# Editing a minibinder against a GatB/YqeY domain-containing protein

The target is a GatB/YqeY domain-containing protein from Eubacteriales.

Target sequence: MSLRERLNQDLKDAMRAKDQARMTVIRGIKAAILEAETKSQRTTLDEDAIIGVIAKEVKERKETLPEFERGGRLDLVEKLQTEIHILEEYLPTPLTPEEVQALIAEAIRETGASGPRDMGRVMGWLSPKIRGRADGRAVSELVKAQLQGA

Starting binder: MSSSEKIRKLLKAFLKVMIAFEKIMKKYFPKEELPALKARYREARTKLVEIVEEAAEDDDDDDDDDDLVELAEKLFDKFVKLIKKFAEEQKKKQ

Backbone model:
């Protein structure tokens, strides 16, 4: 079952169950996909691109949580946390910090990387393996640190 | 042009305007207002998909399609009014 088919089926199930939070999140995922297709002038995103869209929706919500906490908007914090949990159901299992470090070490070995000039090659090897499972910017900072420390 | 085609065309136009507004919002809105505005942006984007899906499910009923076109046009007008209010508020700050 494709991710699009899963989203459509889960929306029907959420409507049947009257699960308002899931309905809102699933419709939001479908809207985010359509927006991405409009920005790229693509007719259809593939599965990897859809995972990227969902991961971005999670990242943006996580980044705004501290602002709502500082503003005392605990109702919005709880809403965002619920939305994040539902969104994450559509992503592959997150990598542990140990798994991220192991993948970075493997990427450096497999690409023959020896310094910061090799960042693009290392990240190119890593990108498909970490999509939806780790924050790409955080991983790139770790790779940069390791290449500088070599 | 069918009602479904009209709705799809309005949706594309609406999304292009929303994308442009998101860029303006991130650049010019006060940082303390951005989290709430991003939440409203997501709600509006979600509503657009809901309108398109309802239109697609009711291909045989022109009365329902006309109601959805009218709703889509009302949402577009409200969005344009929001952009106008933002522009006026930025002028007052200068």
């Amino acid at each position: 079952m494709s991710l699009r088919e899963r989203l459509n089926q889960d929306l029907k199930d959420a409507m049947r169950a009257k699960d308002q939070a899931r309905m809102t999140v699933i419709r939001g995922i479908k809207a985010a996909i359509l927006e991405a297709e409009t920005k790229s002038q693509r007719t259809t995103l593939d599965e990897d691109a859809i995972i990227g869209v969902i991961a971005k929706e999670v990242k943006e919500r996580k980044e705004t949580l501290p602002e709502f906490e500082r503003g005392g908007r605990l109702d919005l914090v709880e809403k965002l946390q619920t939305e994040i949990h539902i969104l994450e159901e559509y992503l592959p299992t997150p990598l542990t910090p140990e798994e991220v470090q192991a993948l970075i070490a493997e990427a450096i070995r497999e690409t023959g990387a020896s310094g910061p000039r090799d960042m693009g090659r290392v990240m190119g090897w890593l990108s498909p393996k970490i999509r939806g499972r780790a924050d790409g910017r955080a991983v790139s900072e770790l790779v940069k640190a390791q290449l500088q420390g070599a | 042009m069918s009602s479904s085609e009209k709705i799809r065309k309005l949706l594309k136009a609406f999304l292009k305007v929303m994308i442009a507004f998101e860029k303006i919002m991130k650049k010019y809105f006060p940082k303390e207002e951005l989290p709430a505005l991003k939440a409203r942006y997501r709600e509006a984007r979600t509503k657009l998909v809901e309108i398109v899906e309802e239109a697609a499910e009711d291909d045989d009923d022109d009365d329902d399609d006309d109601d959805l076109v009218e709703l889509a046009e009302k949402l577009f007008d409200k969005f344009v009014k929001l952009i106008k209010k933002f522009a006026e508020e930025q002028k007052k700050k200068q």

All structures and binding outcomes here come from computation rather than experiment.

## Mutant 1: R45K

Arg45, on the binder's second helix, packs against target Ala31, Ala32 and Glu35 and forms salt bridges with Glu35 and Glu57. Judged against the starting design, our first reference, the mutant's predicted hold on the target is looser.

No reliable bound structure emerges. Lysine keeps the charge, but its single amino group probably cannot span two carboxylates as arginine's broad guanidinium does.

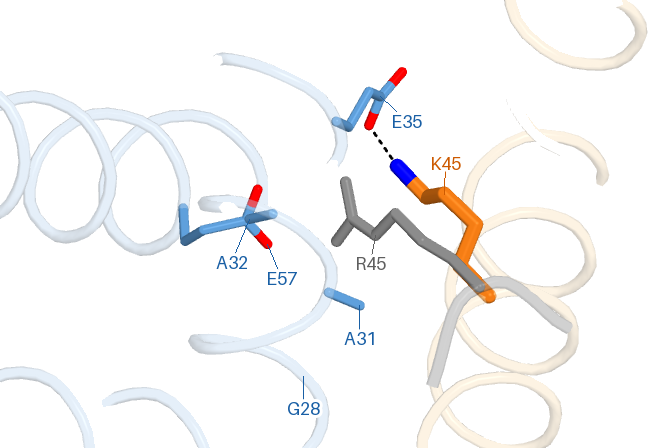
R45K near target Glu35 and Glu57, with the old side chain gray, the new one orange and target residues blue. Dashes in these pictures mark polar contacts in a single prediction; only those that persist from model to model count as bonds in the text.

## Mutant 2: P35V/Y41R/T46I/V49W

Along binder helix 2, Pro35 touches target Glu67, Tyr41 hydrogen-bonds to Glu35, Thr46 rests on Arg27 and Gly28, and Val49 on Ala31. Were the binder to take on these edits, the expected result would be a large loss of binding.

The model cannot place this mutant confidently. Larger side chains may crowd the target helix at Gly28 and Ala31, though no edit is tested alone.

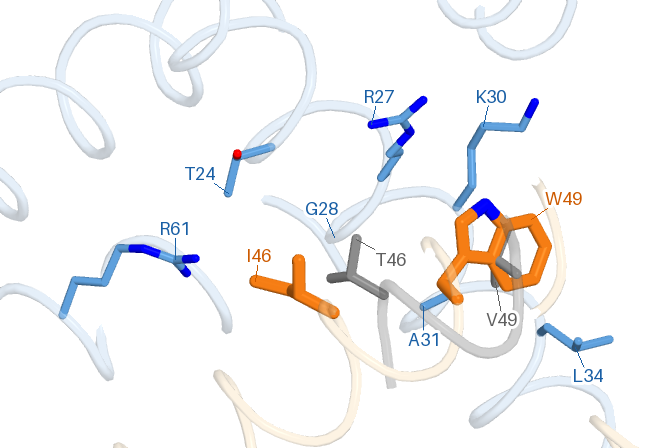
V49W and T46I beside target Arg27, Gly28 and Ala31.

## Mutant 3: R45Y/E50D

Binder Arg45 bridges the two target glutamates, while binder Glu50 packs and pairs with target Arg27. Under R45Y/E50D, the interface is predicted to become much weaker.

The binding mode is uncertain. Tyrosine has no positive charge and aspartate has less reach than glutamate, so both sets of salt bridges may suffer.

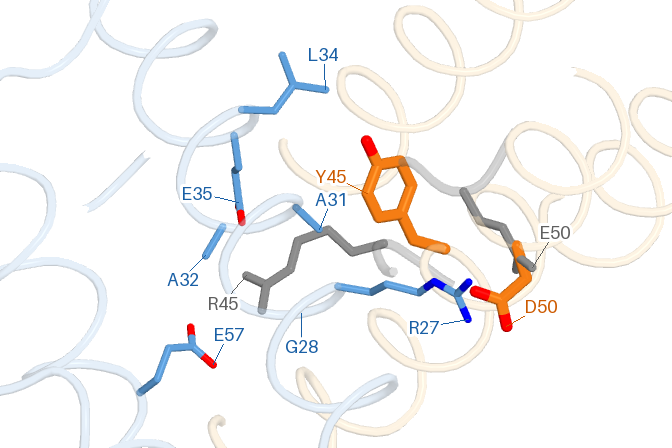
R45Y and E50D with target Arg27, Glu35 and Glu57.

## Mutant 4: R45N

The binder's Arg45 reaches over target Ala31 and Ala32 and engages Glu35 and Glu57. As a result of R45N, much of the computed affinity is lost.

There is no dependable complex to inspect. Asparagine is short and neutral, and presumably replaces neither the packing nor the ion pairs.

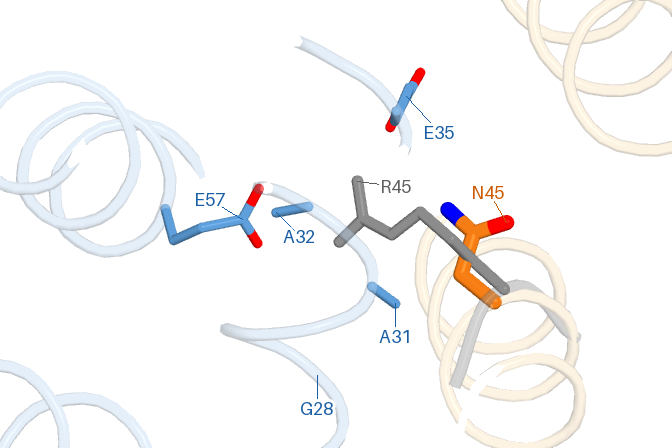
R45N facing target Ala31, Ala32, Glu35 and Glu57.

## Mutant 5: L15M

Leu15, on binder helix 1, touches only target Leu34. Modeling suggests that, upon L15M, the binder gains affinity.

Met15 keeps that contact and adds target Glu35 and Thr38, likely because its longer, flexible chain can lie along the helix surface. Binder Glu53 also gains a salt bridge to target Arg27, alongside its existing one to Lys30. This mutant becomes the reference.

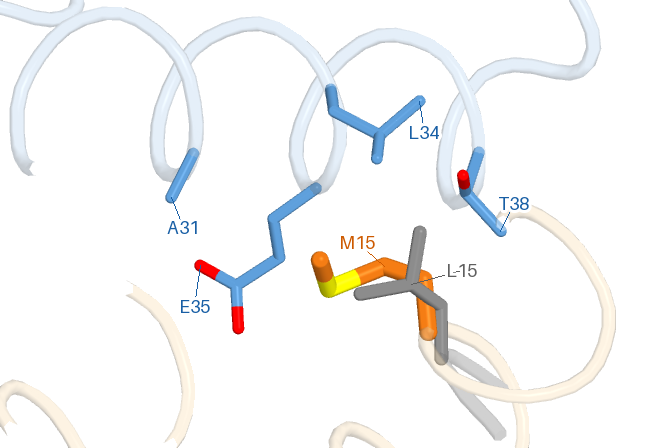
L15M against target Leu34, Glu35 and Thr38.

## Mutant 6: M15L/R42L/R45K/T46S

In the reference, binder Met15 covers target Leu34, Glu35 and Thr38, and Arg42 lies against target Arg61. Binder Arg45 holds its two glutamates, and Thr46 meets target Thr24, Arg27 and Gly28. Judged against the reference, this mutant's predicted grip is far looser.

No trustworthy docking results. Undoing L15M and repeating R45K are both plausible costs, but the share of each of the four edits is unknown.

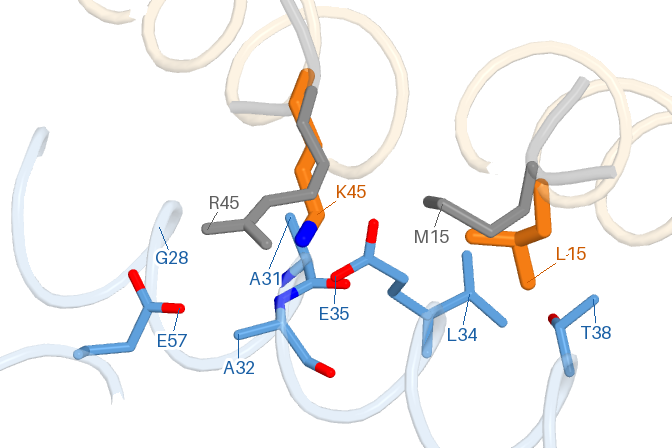
R45K and M15L, laid onto the earlier design's pose, near target Leu34, Glu35, Thr38 and Glu57.

## Mutant 7: R45K

With Met15 present, binder Arg45 still contacts target Ala31, Ala32, Glu35 and Glu57. Were the binder to adopt lysine here, the modeled result would be a loss of binding.

Lys45 keeps Glu35 but loses Glu57 and both alanines. Binder Tyr41 also lets go of target Glu35, and binder Glu22 of target Lys39. Arginine thus seems to support the surrounding interface in a way that charge alone cannot.

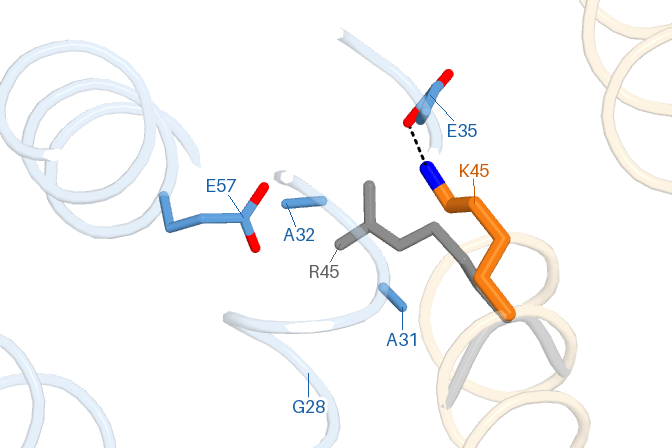
R45K among target Ala31, Ala32, Glu35 and Glu57.

## Mutant 8: E22L/A36M

Glu22, on binder helix 1, pairs with target Lys39 but sits near the like-charged Glu35. Ala36, on helix 2, only grazes target Phe68. Under E22L/A36M, the interface is expected to become stronger.

Leu22 makes no lasting target contact, while Met36 packs against Phe68. Relief of repulsion, added hydrophobic contact, or both may outweigh the lost salt bridge. The pair is carried into the reference.

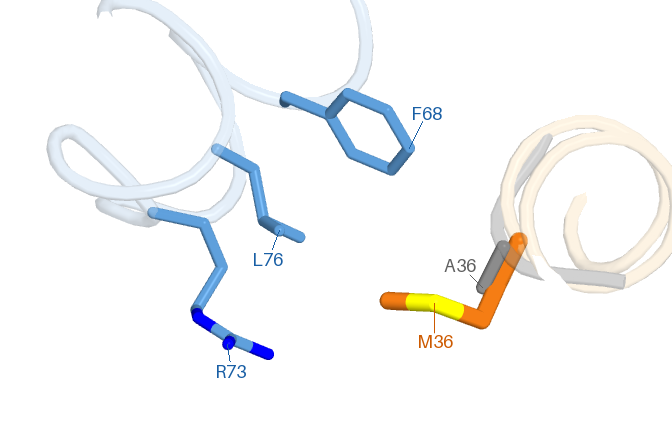
A36M near target Phe68, Arg73 and Leu76.

## Mutant 9: P35A/Y41M/E43D/R45K

Binder Pro35 now lies on target Thr64, Glu67 and Phe68, and Glu43 pairs with target Lys79. Binder Tyr41 and Arg45 both engage target Glu35. As a result of these edits, predicted affinity falls steeply.

Ala35 and Asp43 preserve their predecessors' contacts. Met41, however, leaves the interface, Lys45 retains only the Glu35 salt bridge, and binder Ile19 slips off target Thr38. The damage probably centers on positions 41 and 45.

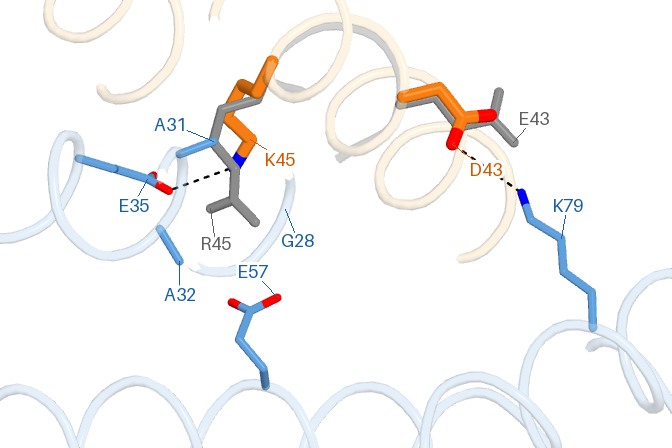
R45K and E43D with target Glu35, Glu57 and Lys79.

## Mutant 10: P35W/R42H/E50K/E54I

Binder Pro35 meets target Thr64, Glu67 and Phe68, Arg42 meets Arg61, and Glu50 pairs with Arg27. Binder Glu54 has no consistent partner. Modeling suggests that, upon these edits, the binder loses much of its affinity.

The mutant finds no convincing placement. Lys50 would bring a positive charge to target Arg27, and Trp35 may be too bulky, but neither effect is isolated.

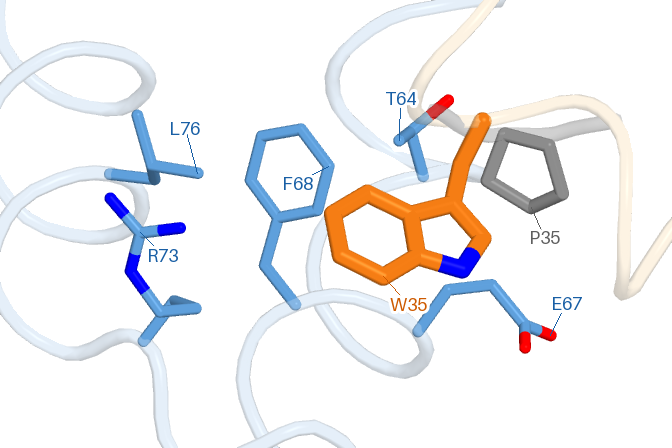
P35W beside target Thr64, Glu67 and Phe68.

## Mutant 11: L34H/P35A/E43D/K93R

Binder Leu34 (helix 2) and Lys93 (helix 3) have no regular target contacts. Pro35 sits on target Thr64, Glu67 and Phe68, and Glu43 bridges to Lys79. Compared with the reference, the mutant's computed hold is firmer.

Ala35 keeps Thr64 and Phe68, Asp43 keeps Lys79, and His34 and Arg93 stay off the target. These contacts do not explain the gain. All four edits join the reference.

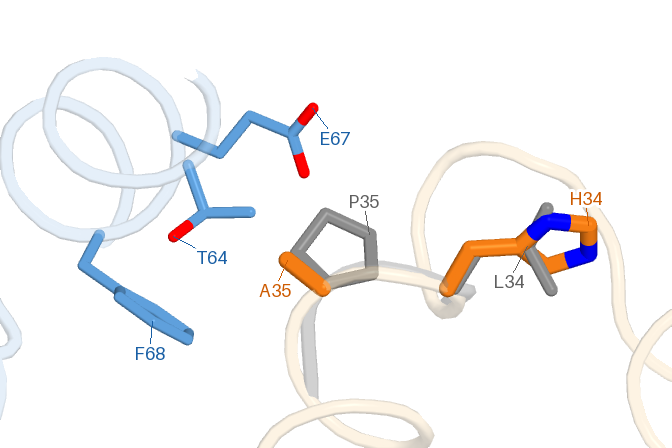
P35A and L34H near target Thr64, Glu67 and Phe68.

## Mutant 12: L11I/M15I/K16V/R45L

On binder helix 1, Leu11 touches target Leu34, Met15 spans Leu34, Glu35 and Thr38, and Lys16 rests on Thr38. Binder Arg45 bridges target Glu35 and Glu57. Were the binder to accept these edits, a large loss of binding would be expected.

Both isoleucines keep the old contacts, but Val16 scarcely reaches Thr38, and Leu45 merely packs on Glu35. Binder Ile19 and Ala35 lose packing too. New salt bridges, from binder Lys38 to target Glu60 and binder Arg42 to target Glu57, apparently cannot compensate.

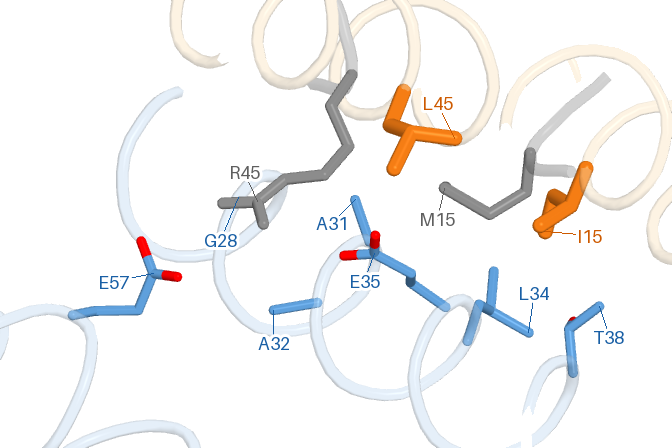
R45L and M15I with target Leu34, Glu35, Thr38 and Glu57.

## Mutant 13: R45S/E53D

Binder Arg45 links target Glu35 and Glu57, while binder Glu53 links target Arg27 and Lys30. Under R45S/E53D, the modeled interface becomes weaker.

Asp53 keeps both salt bridges, whereas Ser45 just brushes Ala31. Binder Arg42 gives up packing on target Arg61 and takes over both glutamates, which may soften the loss without repairing it.

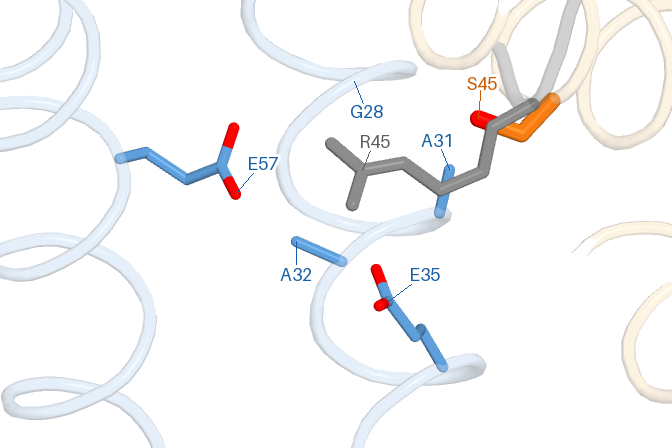
R45S facing target Ala31, Glu35 and Glu57.

## Mutant 14: R42Y

Binder Arg42 packs against target Arg61 despite their shared positive charge. As a result of R42Y, predicted affinity is lost.

Tyr42 hydrogen-bonds to target Glu60 but leaves Arg61, which now lies close to binder Arg45. Binder Arg8 gains a salt bridge to target Glu37. The original packing may be worth more than these additions, so a like-charge pair is not necessarily a defect.

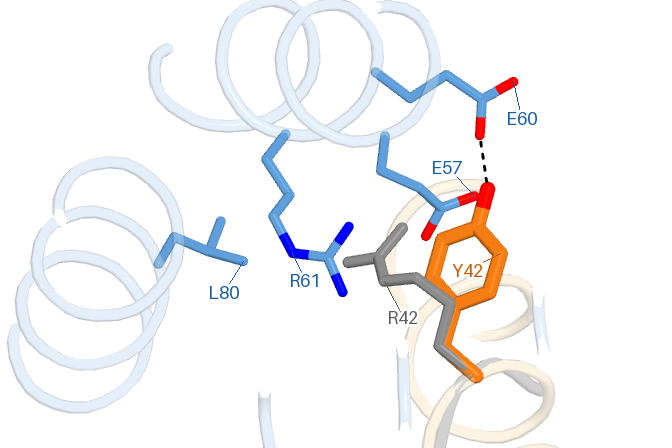
R42Y near target Glu57, Glu60 and Arg61.

## Mutant 15: E50Y/E54M

Binder Glu50 packs and pairs with target Arg27, which binder Glu54 only skims. Modeling suggests that, upon E50Y/E54M, the binder loses affinity.

Tyr50 still packs on Arg27 but cannot form the salt bridge, and Met54 has no stable contact. Removing two negative charges near this arginine is the likely cost.

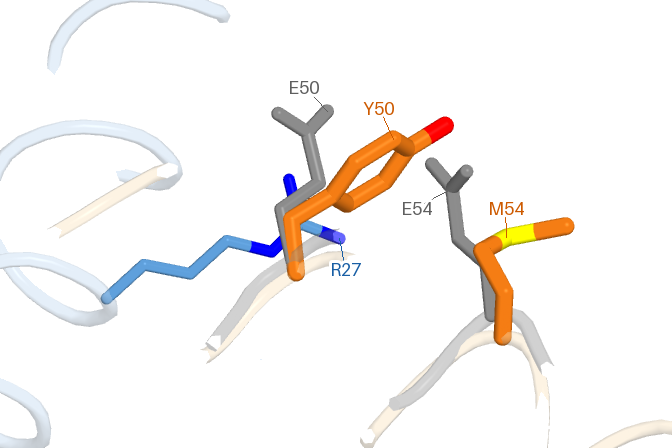
E50Y and E54M beside target Arg27.

## The final design

The best design is mutant 11, which carries L15M/E22L/L34H/P35A/A36M/E43D/K93R. Its interface is modeled with confidence, and its predicted binding is far better than that of the starting design.

Final binder: MSSSEKIRKLLKAFMKVMIAFLKIMKKYFPKEEHAMLKARYRDARTKLVEIVEEAAEDDDDDDDDDDLVELAEKLFDKFVKLIKKFAEEQKKRQ

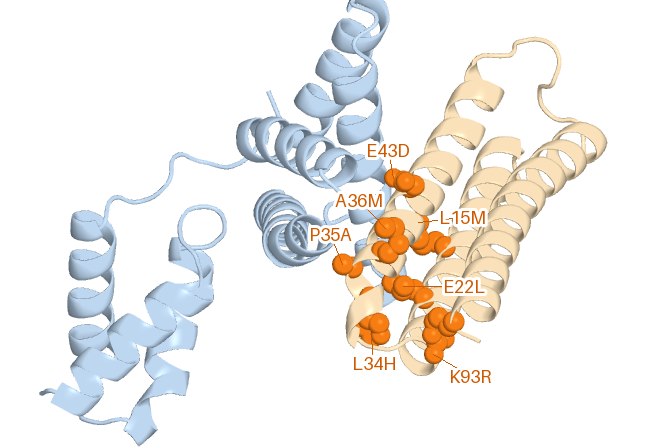
The final complex, with the target pale blue, the binder pale orange and side chains that differ from the start as orange spheres.

## What this target wants from a binder

The predictions favor arginine at binder position 45, packed over target Ala31 and Ala32 and bridging Glu35 and Glu57. Every mutant that replaces it fares worse, even with lysine. Binder Tyr41 adds a hydrogen bond to the same Glu35, and position 42 does better with arginine than tyrosine.

Acidic side chains suit the target's basic patches: binder Glu50 and Glu53 at Arg27 and Lys30, and Asp43 or Glu43 at Lys79. Methionine is favored over leucine at binder position 15, where it joins Leu11, Lys16 and Ile19 along the target helix from Leu34 to Lys39. Binder Met36, introduced together with Leu22, covers target Phe68 and Leu76.

The predictions argue against replacing Arg45 or removing the negative charge at binder position 50. Bulkier residues at binder positions 35, 46 and 49 also look unfavorable, although that evidence comes only from combined edits.